# Exploring a minibinder interface on a sigma factor

The target is a Sigma-70 family RNA polymerase sigma factor, or possibly one domain of it, and the binder is a 75-residue miniprotein.

Target sequence: MNKKVGESTLYEWLVSYQKLEQEIYYLDWELETYKKELERWCDPEDLGRYTLTKDSKASKLEDIIEDLEKRLAWKMNSIYDLRKLVYSFKGLDQKILVAKYIEGLSLKQIAGEFGHSYGYIRNKHNQILKKIEKSDNDVTIPIDKS

Starting design: MSTAKFFLKDLAERFREERENLSDREIAEEVREPLEFFREMRGDSELVERALAAVPEYADDAEALIEFIEELADE

This is the structural model for those sequences.
């Protein structure tokens, strides 16, 4: 069976959950930084006193902030869809996915925590990944190229 | 412009596309989940709290709920 060339698989997207969460934190910090700078240019007792320059500076910052807000909202939608996929599984399958991809535990740690052998958890995890591959055709995953 | 506005806009667009496949009650339940997620991730947002409060008020009228969310996104 040949897999179509295209966008990231659900598995690749799932593996990136931790990185996506870190990117959301970084965007939050960037936005706060740019919003504080915009406030300075809008304050006539601060940078806003430079009347010939302030409108150009504020306009550029507003464009940057808007782009970052859109990117942040998109990443939040993406991470929500990943969580929805994980929580659509039931029982032990869901617990393994949450522990591994959202909480970042190794399969060995998961086995210990849930009272199962490593071999059993490893095999169960492989079965879950096969289920994910079967459902991959029903989900379009946007790729953030920025 | 806020992240909440863009999030609400995307949410409304998604549920307009799913409108014909879900009942009014199903849409209300499925709209609530991403709003609660936004609150968990970003903390309090006046817009998101107003959208959440509207969910039970429009539970049997998905068109009105989606329109309310669209209006929140546009101010």
């Amino acid at each position: 069976m040949n897999k179509k060339v295209g966008e990231s698989t659900l598995y690749e997207w799932l593996v990136s959950y931790q990185k996506l969460e870190q990117e959301i934190y970084y965007l939050d910090w960037e936005l706060e930084t740019y919003k504080k700078e915009l406030e300075r240019w809008c304050d006539p007792e601060d940078l806003g006193r430079y009347t010939l320059t302030k409108d150009s500076k504020a306009s550029k910052l507003e464009d940057i902030i808007e782009d970052l807000e859109k990117r942040l909202a998109w990443k939040m939608n993406s991470i929500y869809d990943l969580r929805k996929l994980v929580y659509s599984f039931k029982g032990l399958d869901q617990k393994i996915l949450v522990a591994k991809y959202i909480e970042g535990l190794s399969l060995k740690q998961i086995a210990g925590e849930f009272g199962h052998s490593y071999g059993y958890i490893r095999n169960k995890h492989n079965q879950i990944l096969k289920k994910i591959e079967k459902s991959d055709n029903d989900v379009t995953i946007p790729i953030d190229k920025s | 412009m806020s992240t909440a506005k863009f999030f609400l806009k995307d949410l409304a667009e998604r549920f307009r596309e799913e409108r014909e496949n879900l009942s009014d009650r199903e849409i209300a339940e499925e709209v609530r989940e991403p709003l609660e997620f936004f609150r968990e991730m970003r903390g309090d947002s006046e817009l998101v709290e107003r959208a959440l409060a509207a969910v039970p008020e429009y539970a049997d009228d998905a068109e009105a709920l989606i329109e309310f969310i669209e209006e929140l996104a546009d101010e």

Every structure and binding outcome here comes from computational prediction, and none from experiment.

The starting design lays two helices against a helical face of the target. On the binder's first helix, Thr3 hydrogen-bonds to the target's Glu69, Phe6 rests against its Glu66, Glu69 and Lys70, and Phe7 meets its Met76 and Asn77. On the second, Glu33, Pro34 and Phe37 gather around the target's Tyr80, with Phe38 on its Met76. The binder's Arg14, Glu30, Glu40 and Arg42 form salt bridges with the target's Asp81, Lys84, Arg83 and Asp28, respectively.

All substitutions are in the binder. Each candidate is built from and compared with the template, the best design so far, which is initially the starting design.

## 1. Asp10→Asn

Asp10→Asn is predicted to improve binding. The aspartate only grazes the target's Asn77, whereas asparagine settles against it and forms a hydrogen bond. An amide can both donate and accept hydrogen bonds, and it removes a negative charge near the target's Asp81; either could help. This candidate becomes the template.

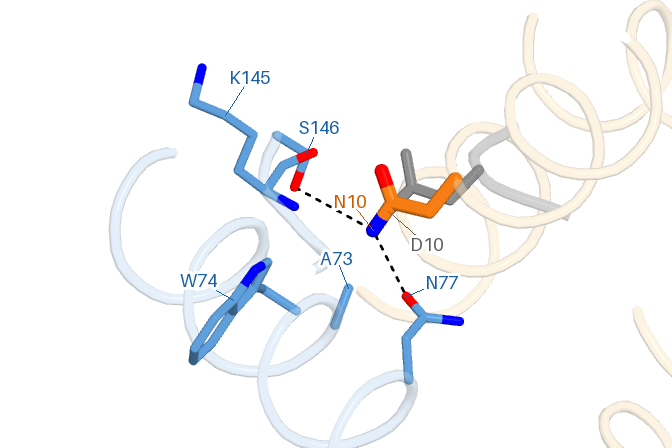
Asp10→Asn near the target's Ala73, Trp74 and Asn77, with the old side chain gray, the new one orange and target residues blue. Throughout, dashed lines are the polar contacts of just the one model drawn; the text goes by what most predictions agree on, which may be fewer bonds.

## 2. Phe38→Tyr

Phe38→Tyr leaves predicted binding essentially unchanged. Both rings lean on the target's Met76, and the added hydroxyl finds no target partner. The template keeps phenylalanine.

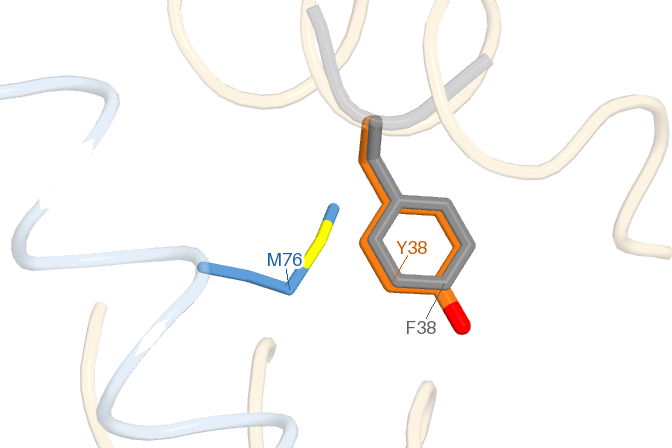
Phe38→Tyr beside the target's Met76.

## 3. Glu33→Asp

Glu33→Asp makes little difference to the calculation, and the template stands. The shorter acid still touches the target's Tyr80 but no longer hydrogen-bonds to it, suggesting that this bond contributes little.

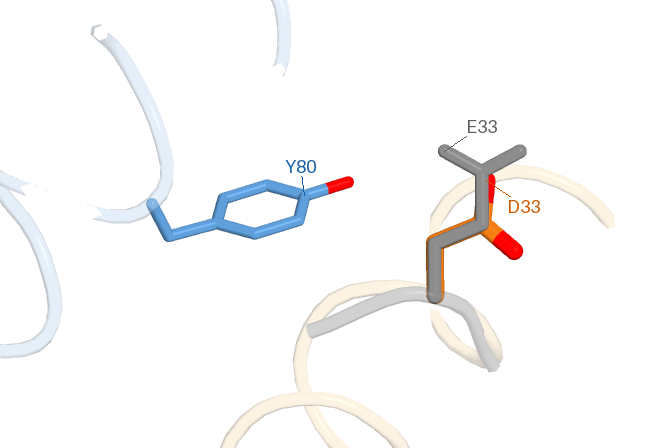
Glu33→Asp next to the target's Tyr80.

## 4. Phe6→Ile + Glu30→Asp + Glu33→Arg

Phe6→Ile + Glu30→Asp + Glu33→Arg is expected to reduce affinity and is set aside. Isoleucine gains the target's Ala73 but loses its Glu66. Asp30 gives up the salt bridge to the target's Lys84, which the binder's Glu18 takes over, and Arg33 only skims the target's Tyr80 and Tyr87. With three contacts altered together, no single substitution can be blamed.

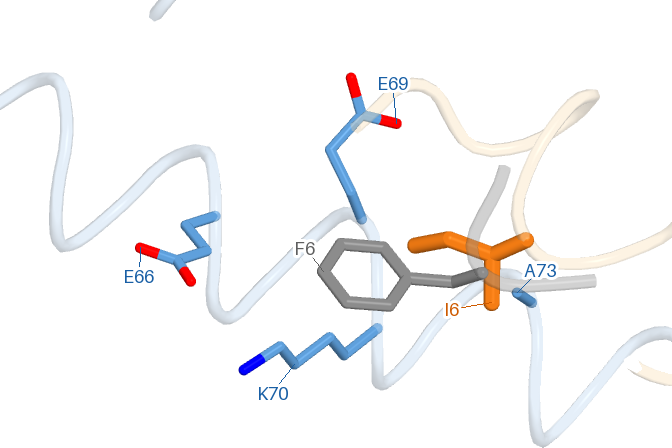
Phe6→Ile among the target's Glu66, Glu69, Lys70 and Ala73.

## 5. Thr3→Asn + Phe6→Ala + Asn10→Gln

Thr3→Asn + Phe6→Ala + Asn10→Gln is strongly disfavored by the calculation and is dropped. The binder cannot be placed reliably, so its new contacts are unknown. All three positions help seat the first helix in the template, and removing a ring while altering two hydrogen-bonding residues may leave it too little support.

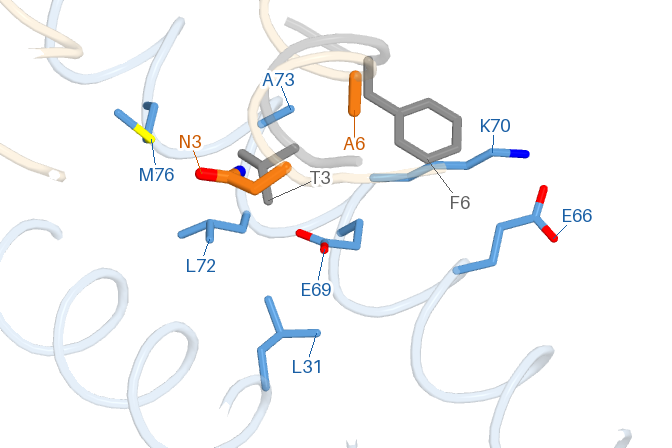
Thr3→Asn and Phe6→Ala near the target's Glu66, Glu69, Lys70, Leu72 and Ala73.

## 6. Phe6→Tyr + Glu30→Trp + Phe37→His

With Phe6→Tyr + Glu30→Trp + Phe37→His, expected affinity stays about level. Tyr6 preserves the ring's contacts and adds a hydrogen bond to the target's Glu66. Trp30 lies against the target's Lys84 in place of the salt bridge, while His37 keeps the target's Ile79 and Arg83 but loses its Met76 and Tyr80. Gains and losses may cancel, and the template is retained.

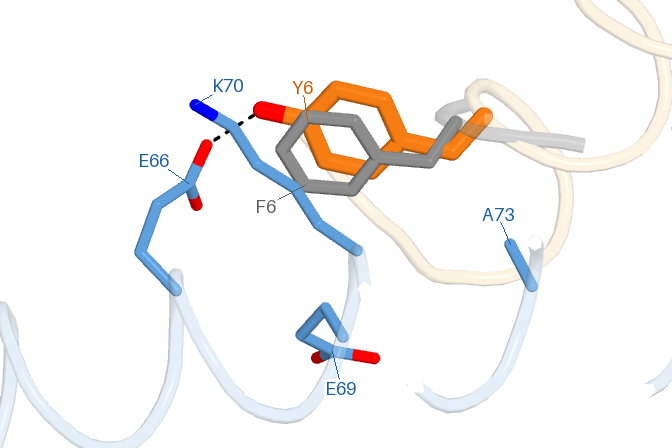
Phe6→Tyr with the target's Glu66, Glu69, Lys70 and Ala73.

## 7. Met1→Phe + Phe6→Tyr + Phe37→Met

Met1→Phe + Phe6→Tyr + Phe37→Met is neither favored nor disfavored by the calculation, so it is not adopted. Phe1 reaches the target's Glu66, and Tyr6 again hydrogen-bonds to that residue. Met37 covers the same target patch as phenylalanine: Met76, Ile79, Tyr80 and Arg83. A flexible nonpolar chain can apparently replace the ring, at least in this combination.

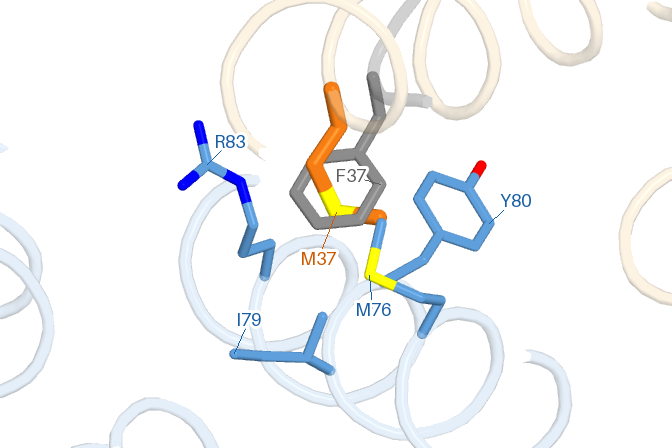
Phe37→Met against the target's Met76, Ile79, Tyr80 and Arg83.

## 8. Phe6→Leu + Glu30→Val + Pro34→Asp

Phe6→Leu + Glu30→Val + Pro34→Asp is predicted to impair binding severely and is discarded. No trustworthy bound arrangement emerges. The candidate removes an aromatic ring, eliminates the acid paired with the target's Lys84, and puts a charge where proline met the target's Tyr80. Any of these could contribute.

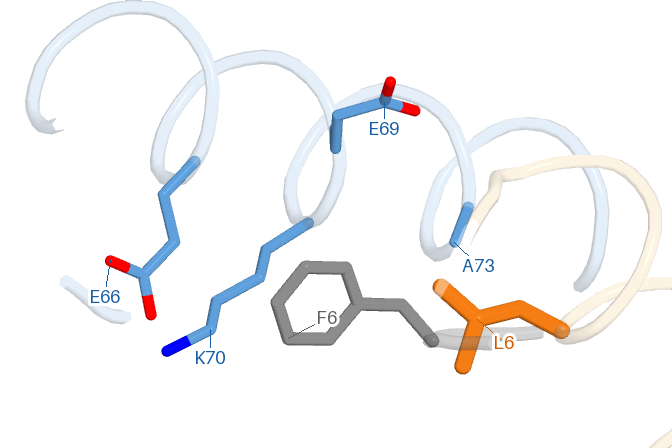
Phe6→Leu near the target's Glu66, Glu69, Lys70 and Ala73.

## 9. Met41→Arg

Met41→Arg is expected to enhance affinity. In the current template, methionine touches the target's Met76. Arginine keeps that contact and adds a salt bridge to the target's Glu21. It probably suits the site because its long hydrocarbon stem preserves packing while its charged tip reaches the acid. Arg41 joins the template.

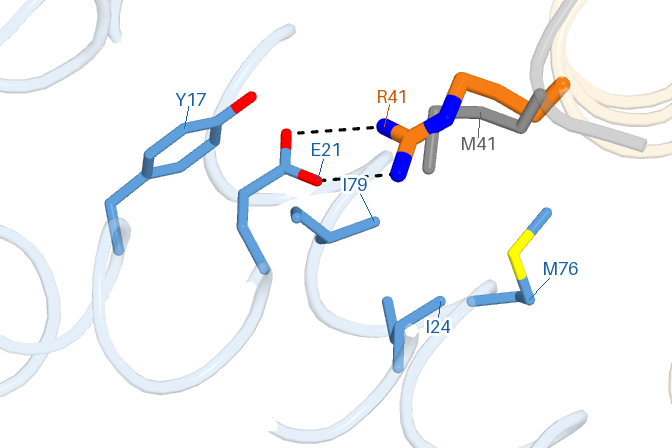
Met41→Arg among the target's Tyr17, Glu21, Ile24, Met76 and Ile79.

## 10. Phe6→Leu

Phe6→Leu, now on its own, is expected to reduce affinity sharply. Leucine still meets the target's Glu69 and Lys70 but no longer its Glu66. Although these residues are charged, their side chains have nonpolar stretches, which a broad, flat ring probably covers better than a branched chain. That fits the tolerance of tyrosine and the poor predictions for candidates containing isoleucine or alanine here. Phe6 stays.

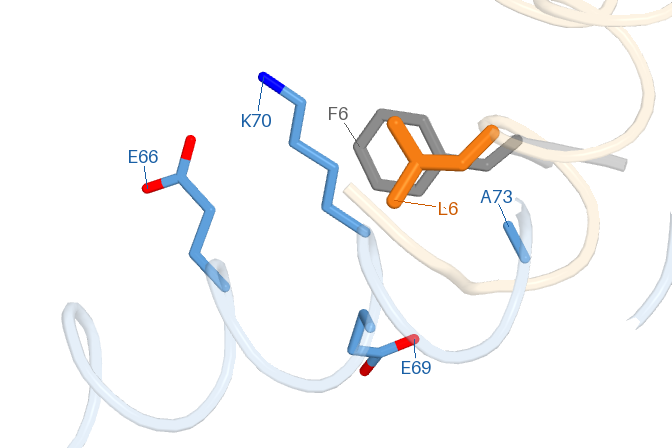
Phe6→Leu set against the target's Glu66, Glu69, Lys70 and Ala73.

## 11. Met1→Ser + Lys9→Gln + Arg14→Lys

Met1→Ser + Lys9→Gln + Arg14→Lys is favored by the calculation, and all three enter the template. Lys14 maintains the salt bridge to the target's Asp81, position 9 has no persistent target contact in either form, and position 1 remains peripheral. Hydrogen bonding to the target's Glu69 passes from the binder's Thr3 to its Ser2. These contacts do not clearly explain the gain or single out its source.

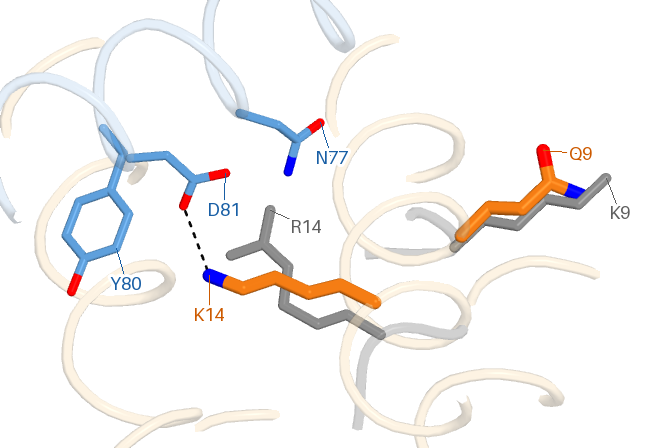
Arg14→Lys and Lys9→Gln, shown with the target's Asn77, Tyr80 and Asp81.

## 12. Glu30→Asp

Glu30→Asp has no appreciable effect on predicted binding. Despite being one carbon shorter, aspartate still forms the salt bridge to the target's Lys84, whose flexibility may absorb the difference. Glu30 remains in the template.

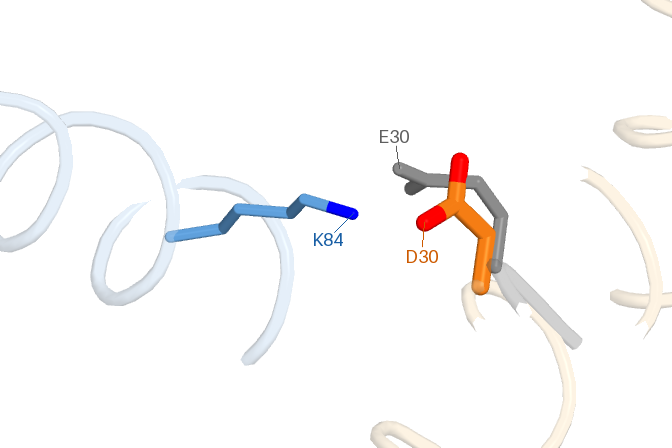
Glu30→Asp beside the target's Lys84.

## 13. Ser2→Thr + Glu30→Asp + Arg42→Lys

For Ser2→Thr + Glu30→Asp + Arg42→Lys, the calculation shows no clear preference, and the template is unchanged. Each substitution conserves its chemistry and its partners. Thr2 hydrogen-bonds to the target's Glu69, Asp30 pairs with its Lys84, and Lys42 bridges to its Asp28 while touching its Met76.

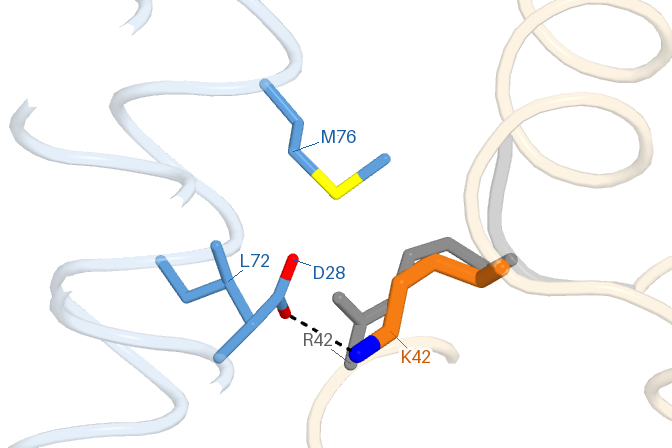
Arg42→Lys near the target's Asp28, Leu72 and Met76.

## 14. Phe37→Gly

Phe37→Gly is predicted to impair binding and is not kept. Packing against the target's Met76, Ile79, Tyr80 and Arg83 disappears, leaving only a backbone hydrogen bond to Tyr80. The binder's Ser2 and Glu33 also lose their hydrogen bonds to the target. Methionine and histidine were tolerated in combinations, so the likely problem is having no side chain to fill the space, perhaps compounded by glycine's tendency to loosen helices.

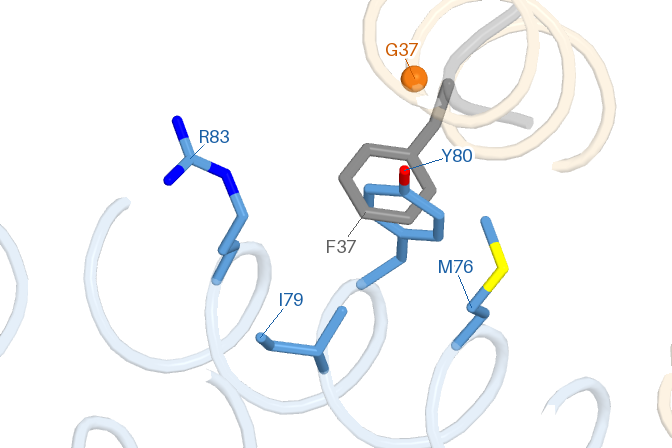
Phe37→Gly facing the target's Met76, Ile79, Tyr80 and Arg83.

## 15. Pro34→Leu

Pro34→Leu is disfavored by the calculation, so proline stays. Leucine also touches the target's Tyr80, but the binder's Asn10 loses its packing against the target's Asn77. The contacts explain little, though proline's compact ring or its effect on helix shape may help the two binder helices sit together on the target.

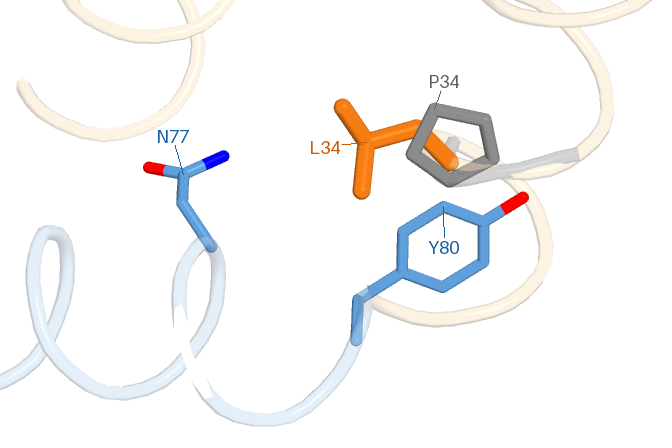
Pro34→Leu by the target's Asn77 and Tyr80.

## 16. Thr3→Val + Phe37→Trp + Phe38→Tyr

Thr3→Val + Phe37→Trp + Phe38→Tyr is predicted to improve binding and becomes the template. Thr3 had already lost its hydrogen bonds, and the similarly shaped, nonpolar valine keeps the target's Leu72 and Ala73 while adding contact with its Glu69. Trp37 spreads a larger ring over the patch phenylalanine occupied, and Tyr38 stays on the target's Met76. Better nonpolar coverage is a plausible reason. Tyr38 alone was neutral earlier, which points toward the other substitutions without isolating either.

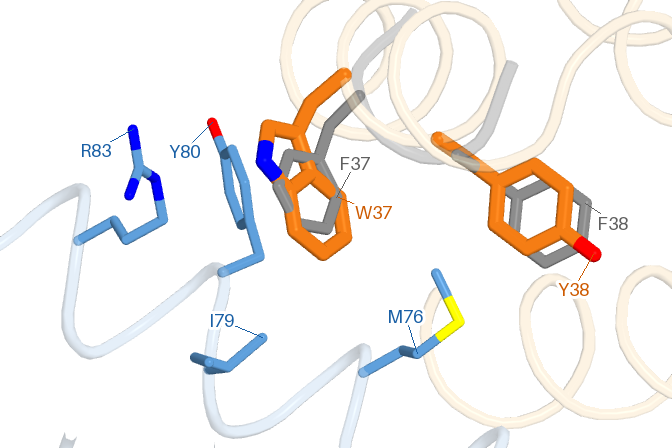
Phe37→Trp and Phe38→Tyr against the target's Met76, Ile79, Tyr80 and Arg83.

## 17. Lys14→Leu

Lys14→Leu is expected to reduce affinity. The salt bridge to the target's Asp81 vanishes, and leucine finds no lasting contact in its place. Arginine and lysine both make that bridge, so a long, positively charged side chain seems to be what matters. The template keeps Lys14.

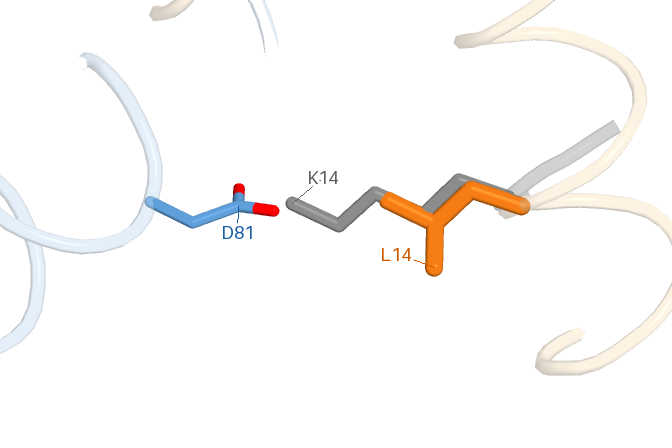
Lys14→Leu opposite the target's Asp81.

## 18. Glu33→Leu

Glu33→Leu leaves expected affinity much the same and is not carried forward. In this template, glutamate hydrogen-bonds to the target's Tyr80 and forms a salt bridge with its Lys84, whereas leucine merely brushes Tyr80. Both interactions appear dispensable, possibly because the binder's Glu30 also pairs with that lysine.

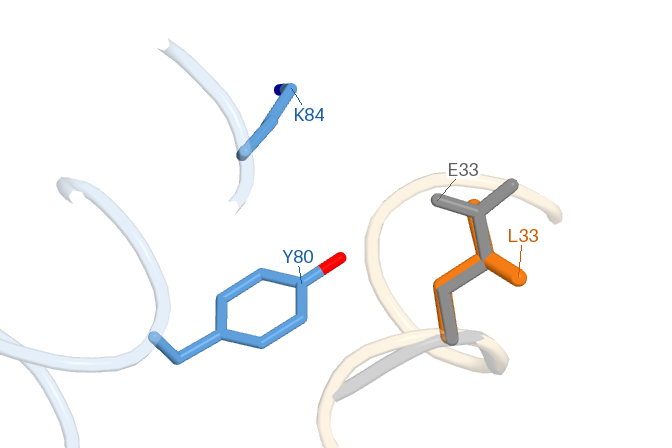
Glu33→Leu near the target's Tyr80 and Lys84.

## 19. Arg41→His

Arg41→His is predicted to impair binding, and arginine is retained. Histidine, shorter and mostly uncharged at neutral pH, loses both the salt bridge to the target's Glu21 and the contact with its Met76. Together with the methionine comparison, this suggests that the position benefits from both reach and positive charge.

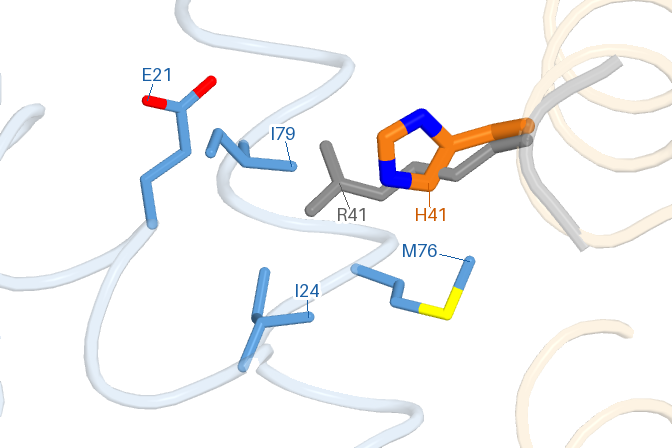
Arg41→His among the target's Glu21, Ile24, Met76 and Ile79.

## The final design and what the target wants

The best design is candidate 16, predicted to bind far better than the start and with a confidently modelled interface. It carries Met1→Ser + Thr3→Val + Lys9→Gln + Asp10→Asn + Arg14→Lys + Phe37→Trp + Phe38→Tyr + Met41→Arg.

Final sequence: SSVAKFFLQNLAEKFREERENLSDREIAEEVREPLEWYRERRGDSELVERALAAVPEYADDAEALIEFIEELADE

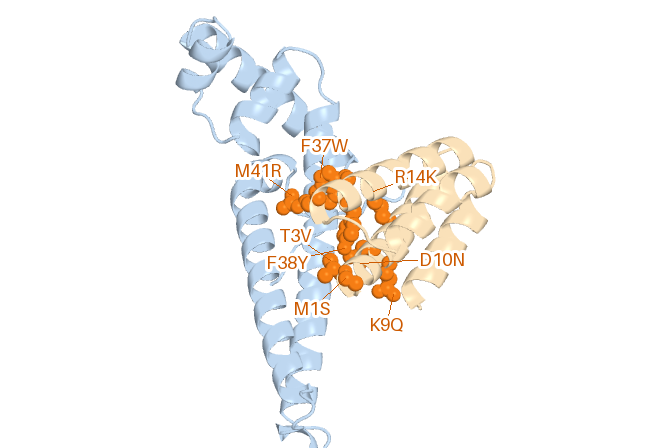
The final complex, with the target pale blue, the binder pale orange and side chains that differ from the start as orange spheres.

The predictions favor an aromatic ring at binder position 6, across the target's Glu66, Glu69 and Lys70, and a substantial side chain at position 37, over its Met76, Ile79, Tyr80 and Arg83. The best design uses phenylalanine and tryptophan, supported by Val3 on the target's Leu72 and Ala73, Phe7 and Tyr38 on its Met76, and Pro34 on its Tyr80.

Around this core, the calculations favor asparagine at binder position 10 for the target's Asn77, lysine or arginine at 14 for its Asp81, and arginine at 41 for its Glu21. Binder position 42 pairs with the target's Asp28 as either arginine or lysine. Position 30 accepts either acid, and 33 tolerates losing its polar contacts.

The choices predicted to cost binding are replacing the ring at binder position 6 with a smaller aliphatic group, emptying position 37, exchanging Pro34 for leucine, and giving up the long, positive side chains at 14 and 41.